# Minibinder variants against a Bacillus G39P-domain protein

The target was a Bacillus protein containing the N-terminal domain of the replicative helicase inhibitor G39P.

Target sequence: MTKDQAMAILTRIAAAYPRFELSTDAIGKERIRLWLEHLTALPYEPVLKKIDQHIAEKRFPPVIAEIQVHQQEKNEFLEKQKEWEKNAKFAKRRG

The binder was a helical miniprotein of 82 residues, with this starting sequence: EPDLLKVLIIALMILRDDNPDFAPIISEAIRELKEILASGETEKVRGVVERVVRKLRENGMPEEPLKKFNQPVKAFFKAMNN

A model of the two together, with the target as the first chain:
Amino acid sequence: MTKDQAMAILTRIAAAYPRFELSTDAIGKERIRLWLEHLTALPYEPVLKKIDQHIAEKRFPPVIAEIQVHQQEKNEFLEKQKEWEKNAKFAKRRG
Amino acid sequence: EPDLLKVLIIALMILRDDNPDFAPIISEAIRELKEILASGETEKVRGVVERVVRKLRENGMPEEPLKKFNQPVKAFFKAMNN
Repeated sequence: MTKDQAMAILTRIAAAYPRFELSTDAIGKERIRLWLEHLTALPYEPVLKKIDQHIAEKRFPPVIAEIQVHQQEKNEFLEKQKEWEKNAKFAKRRG
Repeated sequence: EPDLLKVLIIALMILRDDNPDFAPIISEAIRELKEILASGETEKVRGVVERVVRKLRENGMPEEPLKKFNQPVKAFFKAMNN
């Protein structure tokens, strides 16, 4: 995702959780910078979905480690899904 | 809310780190917002934000970095109830 998208996600977390620790000193800046580095390595839509699920289910803000997308598993799932769709089309070629 | 004002301040600190040629302009805005955070006079935030964006634009900052700052600004003013 872009840095703009990552900042939007952080803003969403901060709006949802008063306990999301934000300090305006060097440590607080570095904390948010690490969040941005983590988020920009991830796809926006799956992360937004996970964040919204977290907000709906949990009273405390997420930590960085809770925000993960299994891209390797996602890619493998999509490849198997494409192959399964090919096989389904062949099976119903004459119905 | 004070948490969203902290997000604005942090966004400016990151903008300053990413754009060192503009550091004096951005540092003054950070100082002003920190004073507002301490005083609770959140109605003053809009004036500070509008002034820093104007000064950055006048001094040649590209629109792309300025758009990155707009997300926490929109969230802050939405939370303050238009």

The site on the target comprised two helical stretches and the loop between them. The first stretch supplied K3, D4, M7, A8, L10, T11, A14 and A15, the loop supplied Y17, P18, F20 and L22 through D25, and the second stretch supplied G28, K29, I32, R33 and L36.

All structures and effects described here were computed, and binding was never measured. Each mutant was made from the best design so far, called the parent, and compared with it.

## 1. L4V and D18T

Together, L4V and D18T were predicted to be harmful. Both put β-branched residues, which generally suit helices poorly, into the binder's first helix, and D18T also removed a negative charge. Neither the starting design nor the mutant could be placed reliably on the target, so contacts offered no explanation, and the two effects could not be separated.

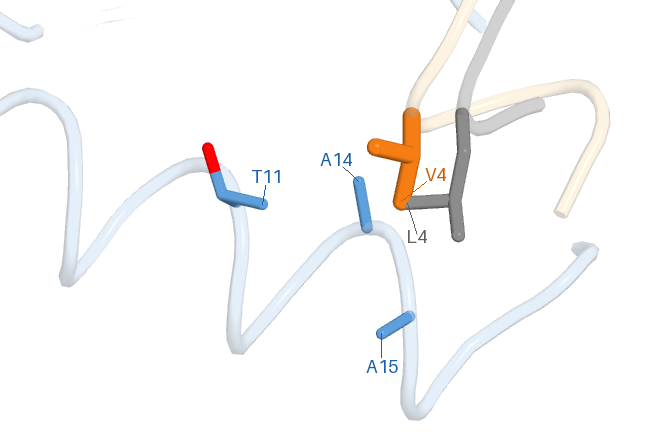
Binder substitution L4V near target T11, A14 and A15, with the old side chain in gray, the new one in orange and target residues in blue. Dashes in these pictures mark polar contacts in a single prediction; the text counts only contacts that most of the models share.

## 2. M13H

The prediction for M13H was also harmful. A flexible, nonpolar side chain on the first helix became a more polar ring. The loss of hydrophobic surface may have mattered, but the binder's position was uncertain both before and after.

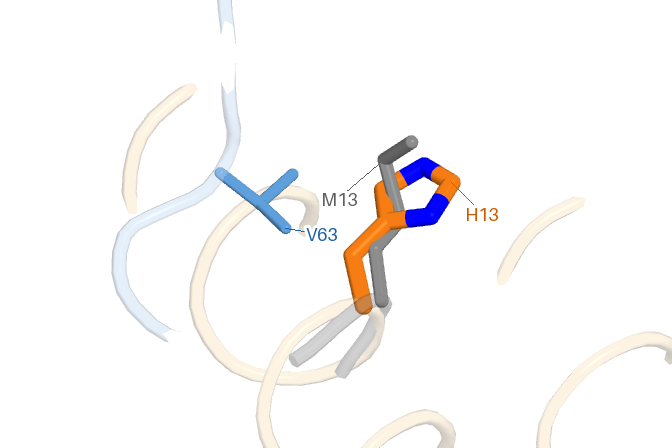
M13H beside target V63, with the old binder superimposed on the new pose.

## 3. D18W

D18W came out as harmful in the prediction. It exchanged a small acid near the end of the first helix for a bulky aromatic group. With no dependable arrangement for either complex, it was unclear whether charge or size was responsible.

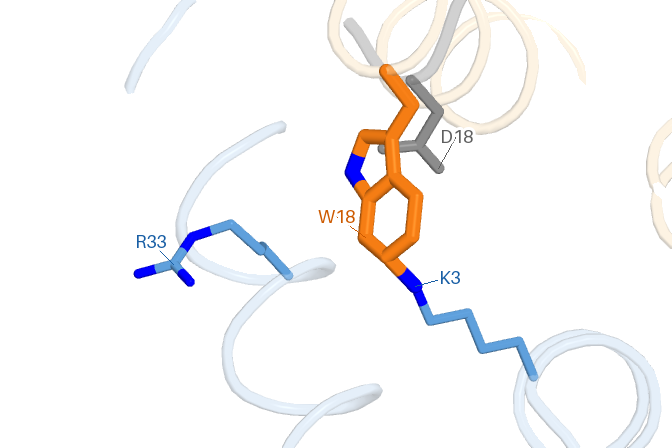
D18W with target K3 and R33.

## 4. I14D

Making I14D was predicted to do harm. Aspartate is costly to bury and weak at forming helices, and either property could have counted against it in the first helix. The docking remained too uncertain to say which.

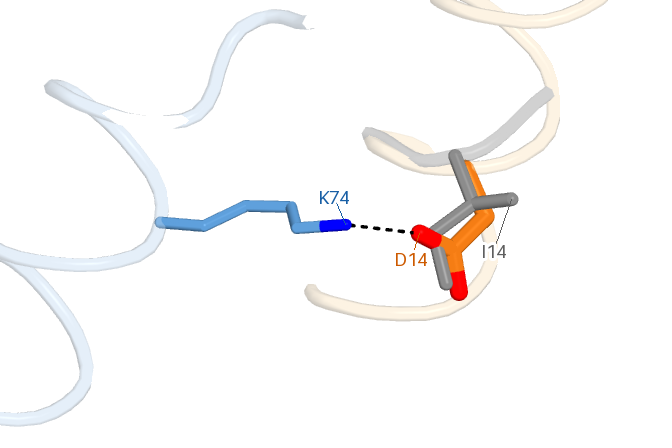
I14D near target K74, with the old binder overlaid on the new pose.

## 5. D3L and D17W

The pair D3L and D17W was computed to be harmful. Acids at opposite ends of the first helix gave way to hydrophobic residues, yet the added nonpolar surface produced no well-defined complex. Neither substitution could be blamed individually.

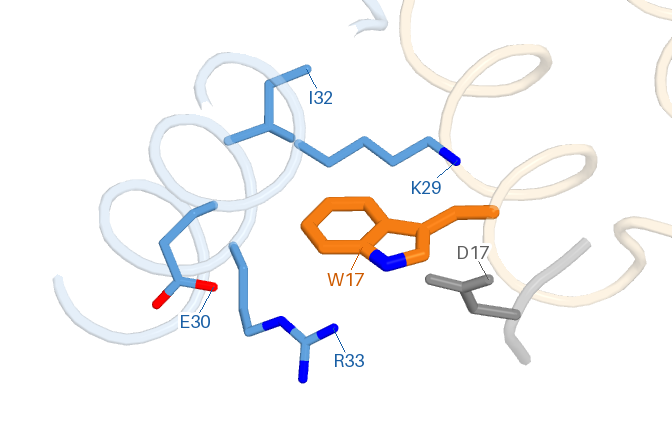
D17W among target K29, E30, I32 and R33.

## 6. P72S

P72S, in the binder's fourth helix, had a harmful predicted effect. Serine restores the backbone NH that proline lacks, which often benefits a helix, but it also gives up a rigid, nonpolar ring. There were no trustworthy contacts to account for the result.

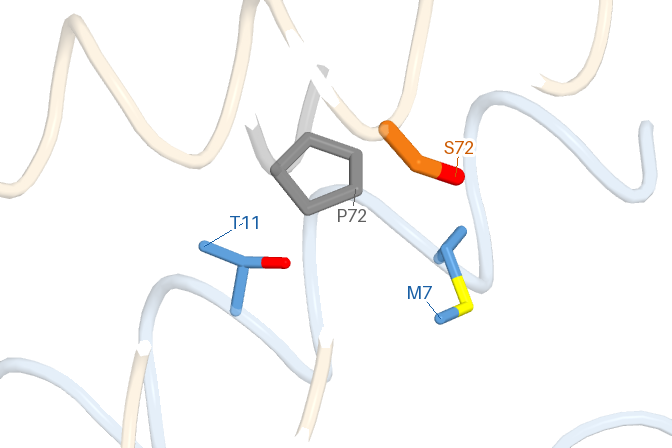
P72S next to target M7 and T11.

## 7. I9M

I9M was modelled as harmful. It kept this first-helix position hydrophobic while trading a branched side chain for a longer, more flexible one. Shape may have mattered, although neither design had a settled position on the target.

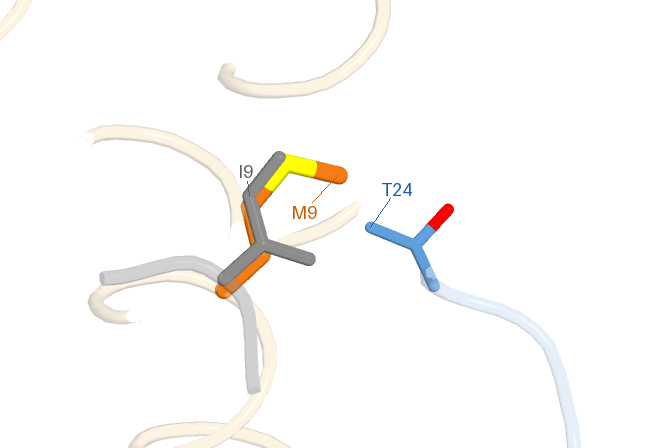
I9M and target T24.

## 8. I10M

The same exchange one residue along, I10M, was likewise predicted to be harmful. Methionine fills space differently from isoleucine and loses more freedom when it packs, but the uncertain docking left the cause open.

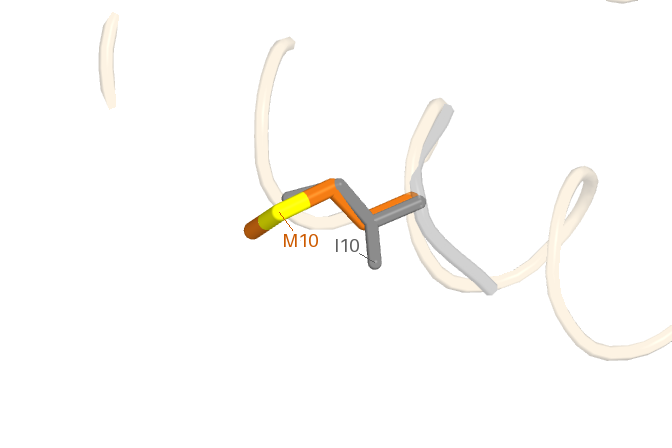
I10M with the old binder superimposed on the new pose, and no target residue near enough to draw.

## 9. K34H

In the second helix, K34H was predicted to be harmful. It replaced a long, positively charged side chain with a shorter, mostly neutral ring. No reliable interface was available to interpret, and the starting design remained the parent.

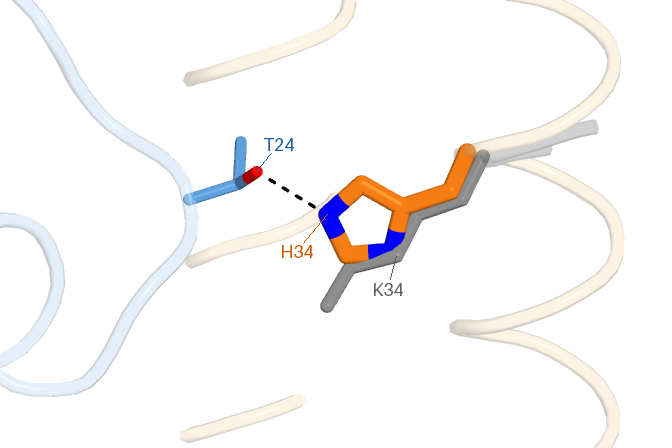
K34H alongside target T24.

## 10. E1S and D3N

Combining E1S and D3N was predicted to be very helpful. Both removed negative charges near the binder's N-terminus, and the previously uncertain complex became well defined. Binder S1, in a loop, made no consistent contact with the target. Binder N3, at the start of the first helix, hydrogen-bonded to the backbone of target A14, Y17, P18 and F20 and rested against A14 and L22.

Unlike a charged aspartate, asparagine can donate hydrogen bonds to backbone carbonyls, which plausibly suited the place where the target's helix opened into its loop. Neither substitution was tested alone, however, so the gain belonged to the pair. Both were carried forward.

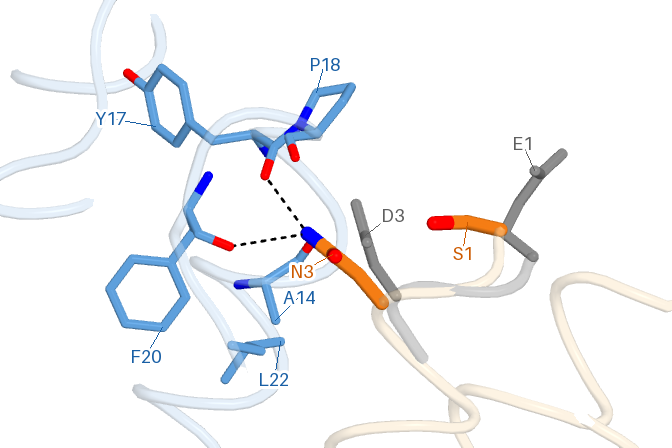
D3N and E1S, with target A14, Y17, P18, F20 and L22.

## 11. N3T and A11L

Against the new parent, N3T with A11L was predicted to be harmful. Binder T3 lay against target A14 and F20, but kept backbone hydrogen bonding only to P18. Farther along the first helix, L11 packed against target M7, which alanine had only grazed.

Elsewhere, binder L4 gained target A14, and binder I10 shifted from T24 to G28 and K29. Binder V7 lost target L22, and Q71 lost target M7. Threonine probably could not reproduce the amide's hydrogen bonds, but the larger leucine might also have displaced the helix.

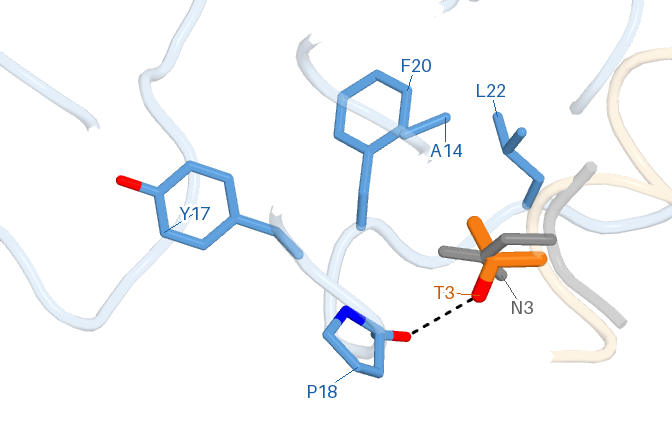
N3T facing target A14, Y17, P18, F20 and L22.

## 12. V7E

V7E was predicted to be severely harmful. In the parent, this first-helix valine sat against target L22, whereas the mutant could no longer be placed with confidence. A likely reason was the cost of pushing a carboxylate into a largely hydrophobic patch.

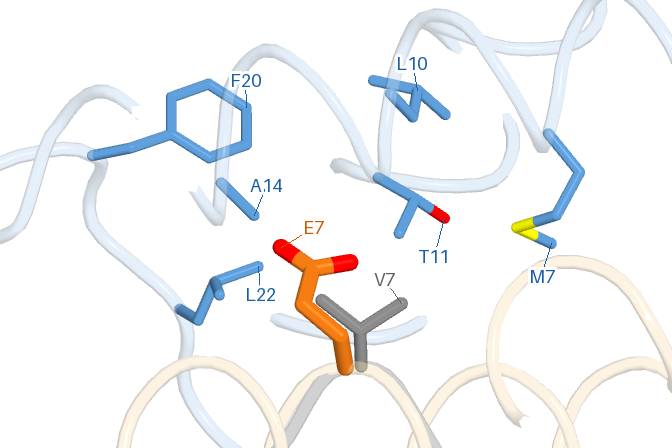
V7E overlaid on the parent's pose, with target M7, L10, T11, A14, F20 and L22.

## 13. M13D and K67W

The mutant carrying M13D and K67W came out as harmful in the prediction. Binder M13 had lain across target T24, D25 and K29, while D13 kept only K29, with which it formed a salt bridge. On the fourth helix, W67 scarcely reached target D4, an acid against which the positively charged lysine had packed.

Binder I10 also lost its packing with target L22 and T24, as did binder D17 with K29. The new salt bridge apparently did not repay these losses, though each substitution's share was unknown.

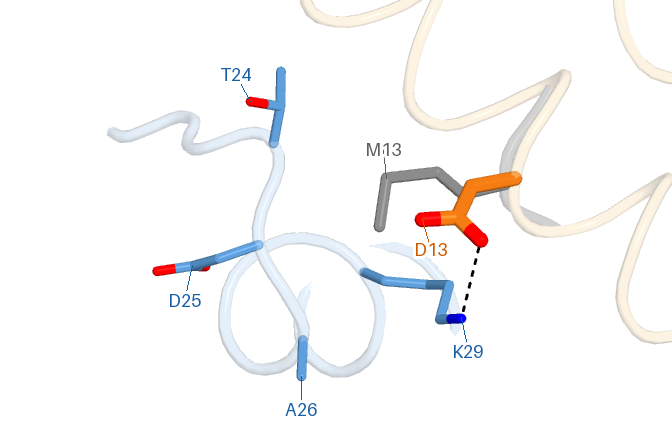
M13D with target T24, D25, A26 and K29.

## 14. V7L

V7L had a helpful predicted effect. Where valine had reached only target L22, leucine also met M7, T11 and I32, spanning the loop and both helical stretches. Binder L4 gained target A14 and binder I14 gained I32 and R33, although N3 stopped packing against A14.

Taken with V7E, this suggested a hydrophobic hollow that valine had underfilled. The mutant became the parent.

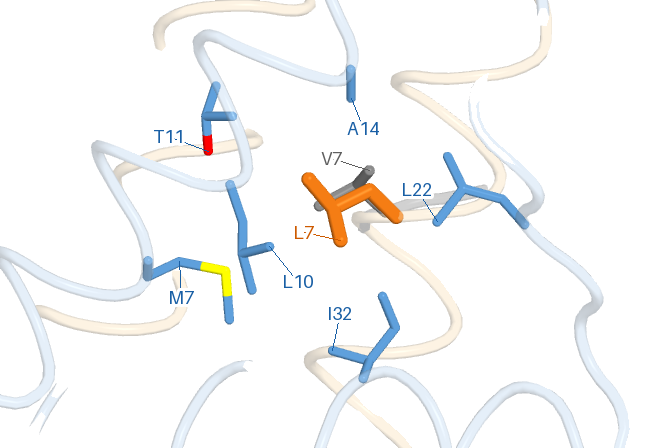
V7L surrounded by target M7, L10, T11, A14, L22 and I32.

## 15. I9L

I9L was computed to be harmful. Both isomers touched target T24, so the visible differences lay elsewhere on the first helix: binder I10 lost target S23, M13 lost D25, and I14 lost I32. As I9M had also done worse, the shape of isoleucine may have helped to seat this helix.

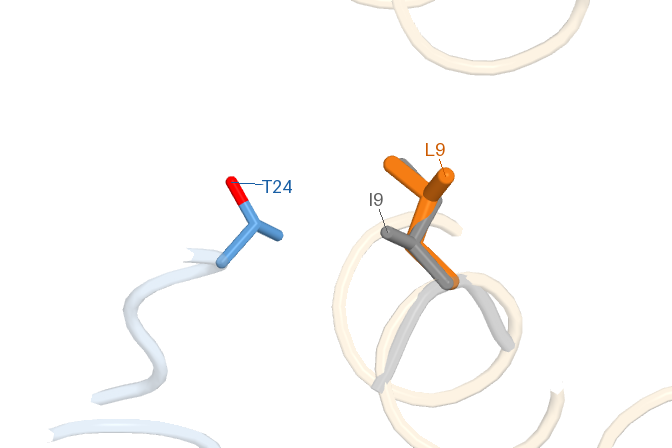
I9L against target T24.

## 16. K68P

K68P, in the fourth helix, was predicted to be helpful. Lysine had packed against target M7 alone, while proline also met K3 and D4. Binder N3 regained its packing with target A14 as L4 lost that contact, binder L7 reached target L10, and binder K34 packed against T24.

Proline often disrupts helices, but here its compact ring may have allowed a closer fit. Removing a positive charge near target K3 could also have contributed. The substitution was kept.

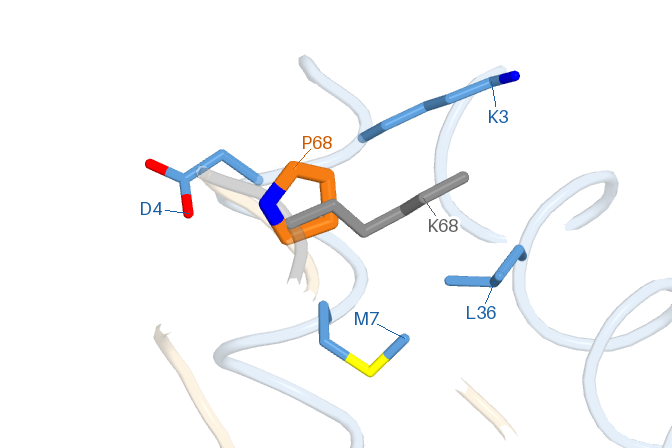
K68P with target K3, D4, M7 and L36.

## 17. A11P

The prediction for A11P was harmful. Proline pressed more fully against target M7 than alanine had, and binder K6 gained a hydrogen bond to the backbone of target L22. However, binder N3 lost both its hydrogen bond and its packing with target A14, and binder L7 lost L10. A proline in the middle of the first helix probably distorted it enough to unsettle those residues, and the parent was retained.

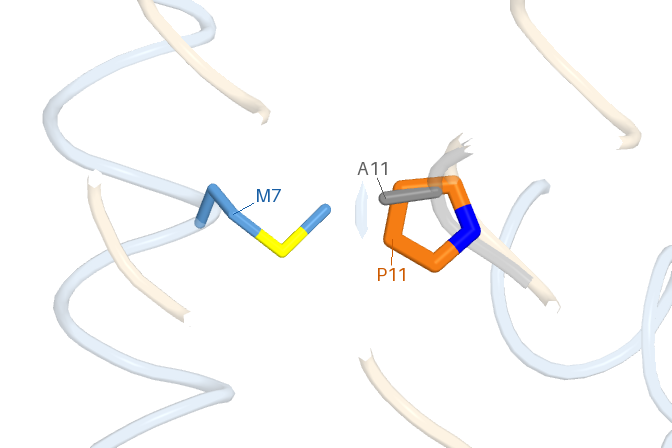
A11P beside target M7.

## The best design

The best design came from mutant 16 and carried E1S, D3N, V7L and K68P. It was predicted to be far better than the start, with a confidently modelled interface.

Final sequence: SPNLLKLLIIALMILRDDNPDFAPIISEAIRELKEILASGETEKVRGVVERVVRKLRENGMPEEPLKPFNQPVKAFFKAMNN

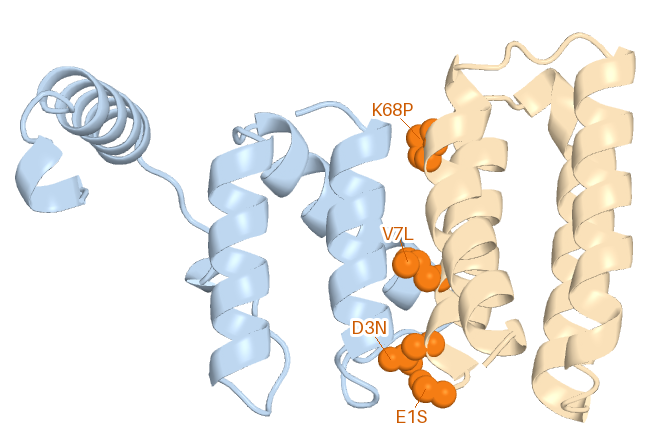
The whole final complex, with the target in pale blue, the binder in pale orange and side chains that differ from the start as orange spheres.

## What this target wants from a binder

The predictions favored an interface carried mainly by the binder's first helix. At its start, they favored asparagine at position 3, introduced together with S1, whose amide bonded to the target backbone from A14 into the loop. Position 7 did best with leucine, a nonpolar side chain long enough to reach among target M7, L10, T11, L22 and I32. Hydrophobic I9, I10, M13 and I14 covered target L22 through D25, K29 and I32. At the far end, acidic D17 formed salt bridges with target K29 and R33, and D18 with R33.

Support came from binder K34, which hydrogen-bonded to the backbone of target T24, and from the fourth helix. There, compact P68 was preferred to lysine, K67 and Q71 engaged target D4, and P72 lay against target M7.

The predictions most clearly disfavored an acid at position 7. They also went against proline at 11, reshaping the isoleucines at 9 and 10, polar residues at 13 and 14, and the replacements tried for D18, K34 and P72, although many of these were tested only while the docking was uncertain. Extra contact at one position was no guarantee of improvement when it came with losses around N3, position 7 or the target's loop.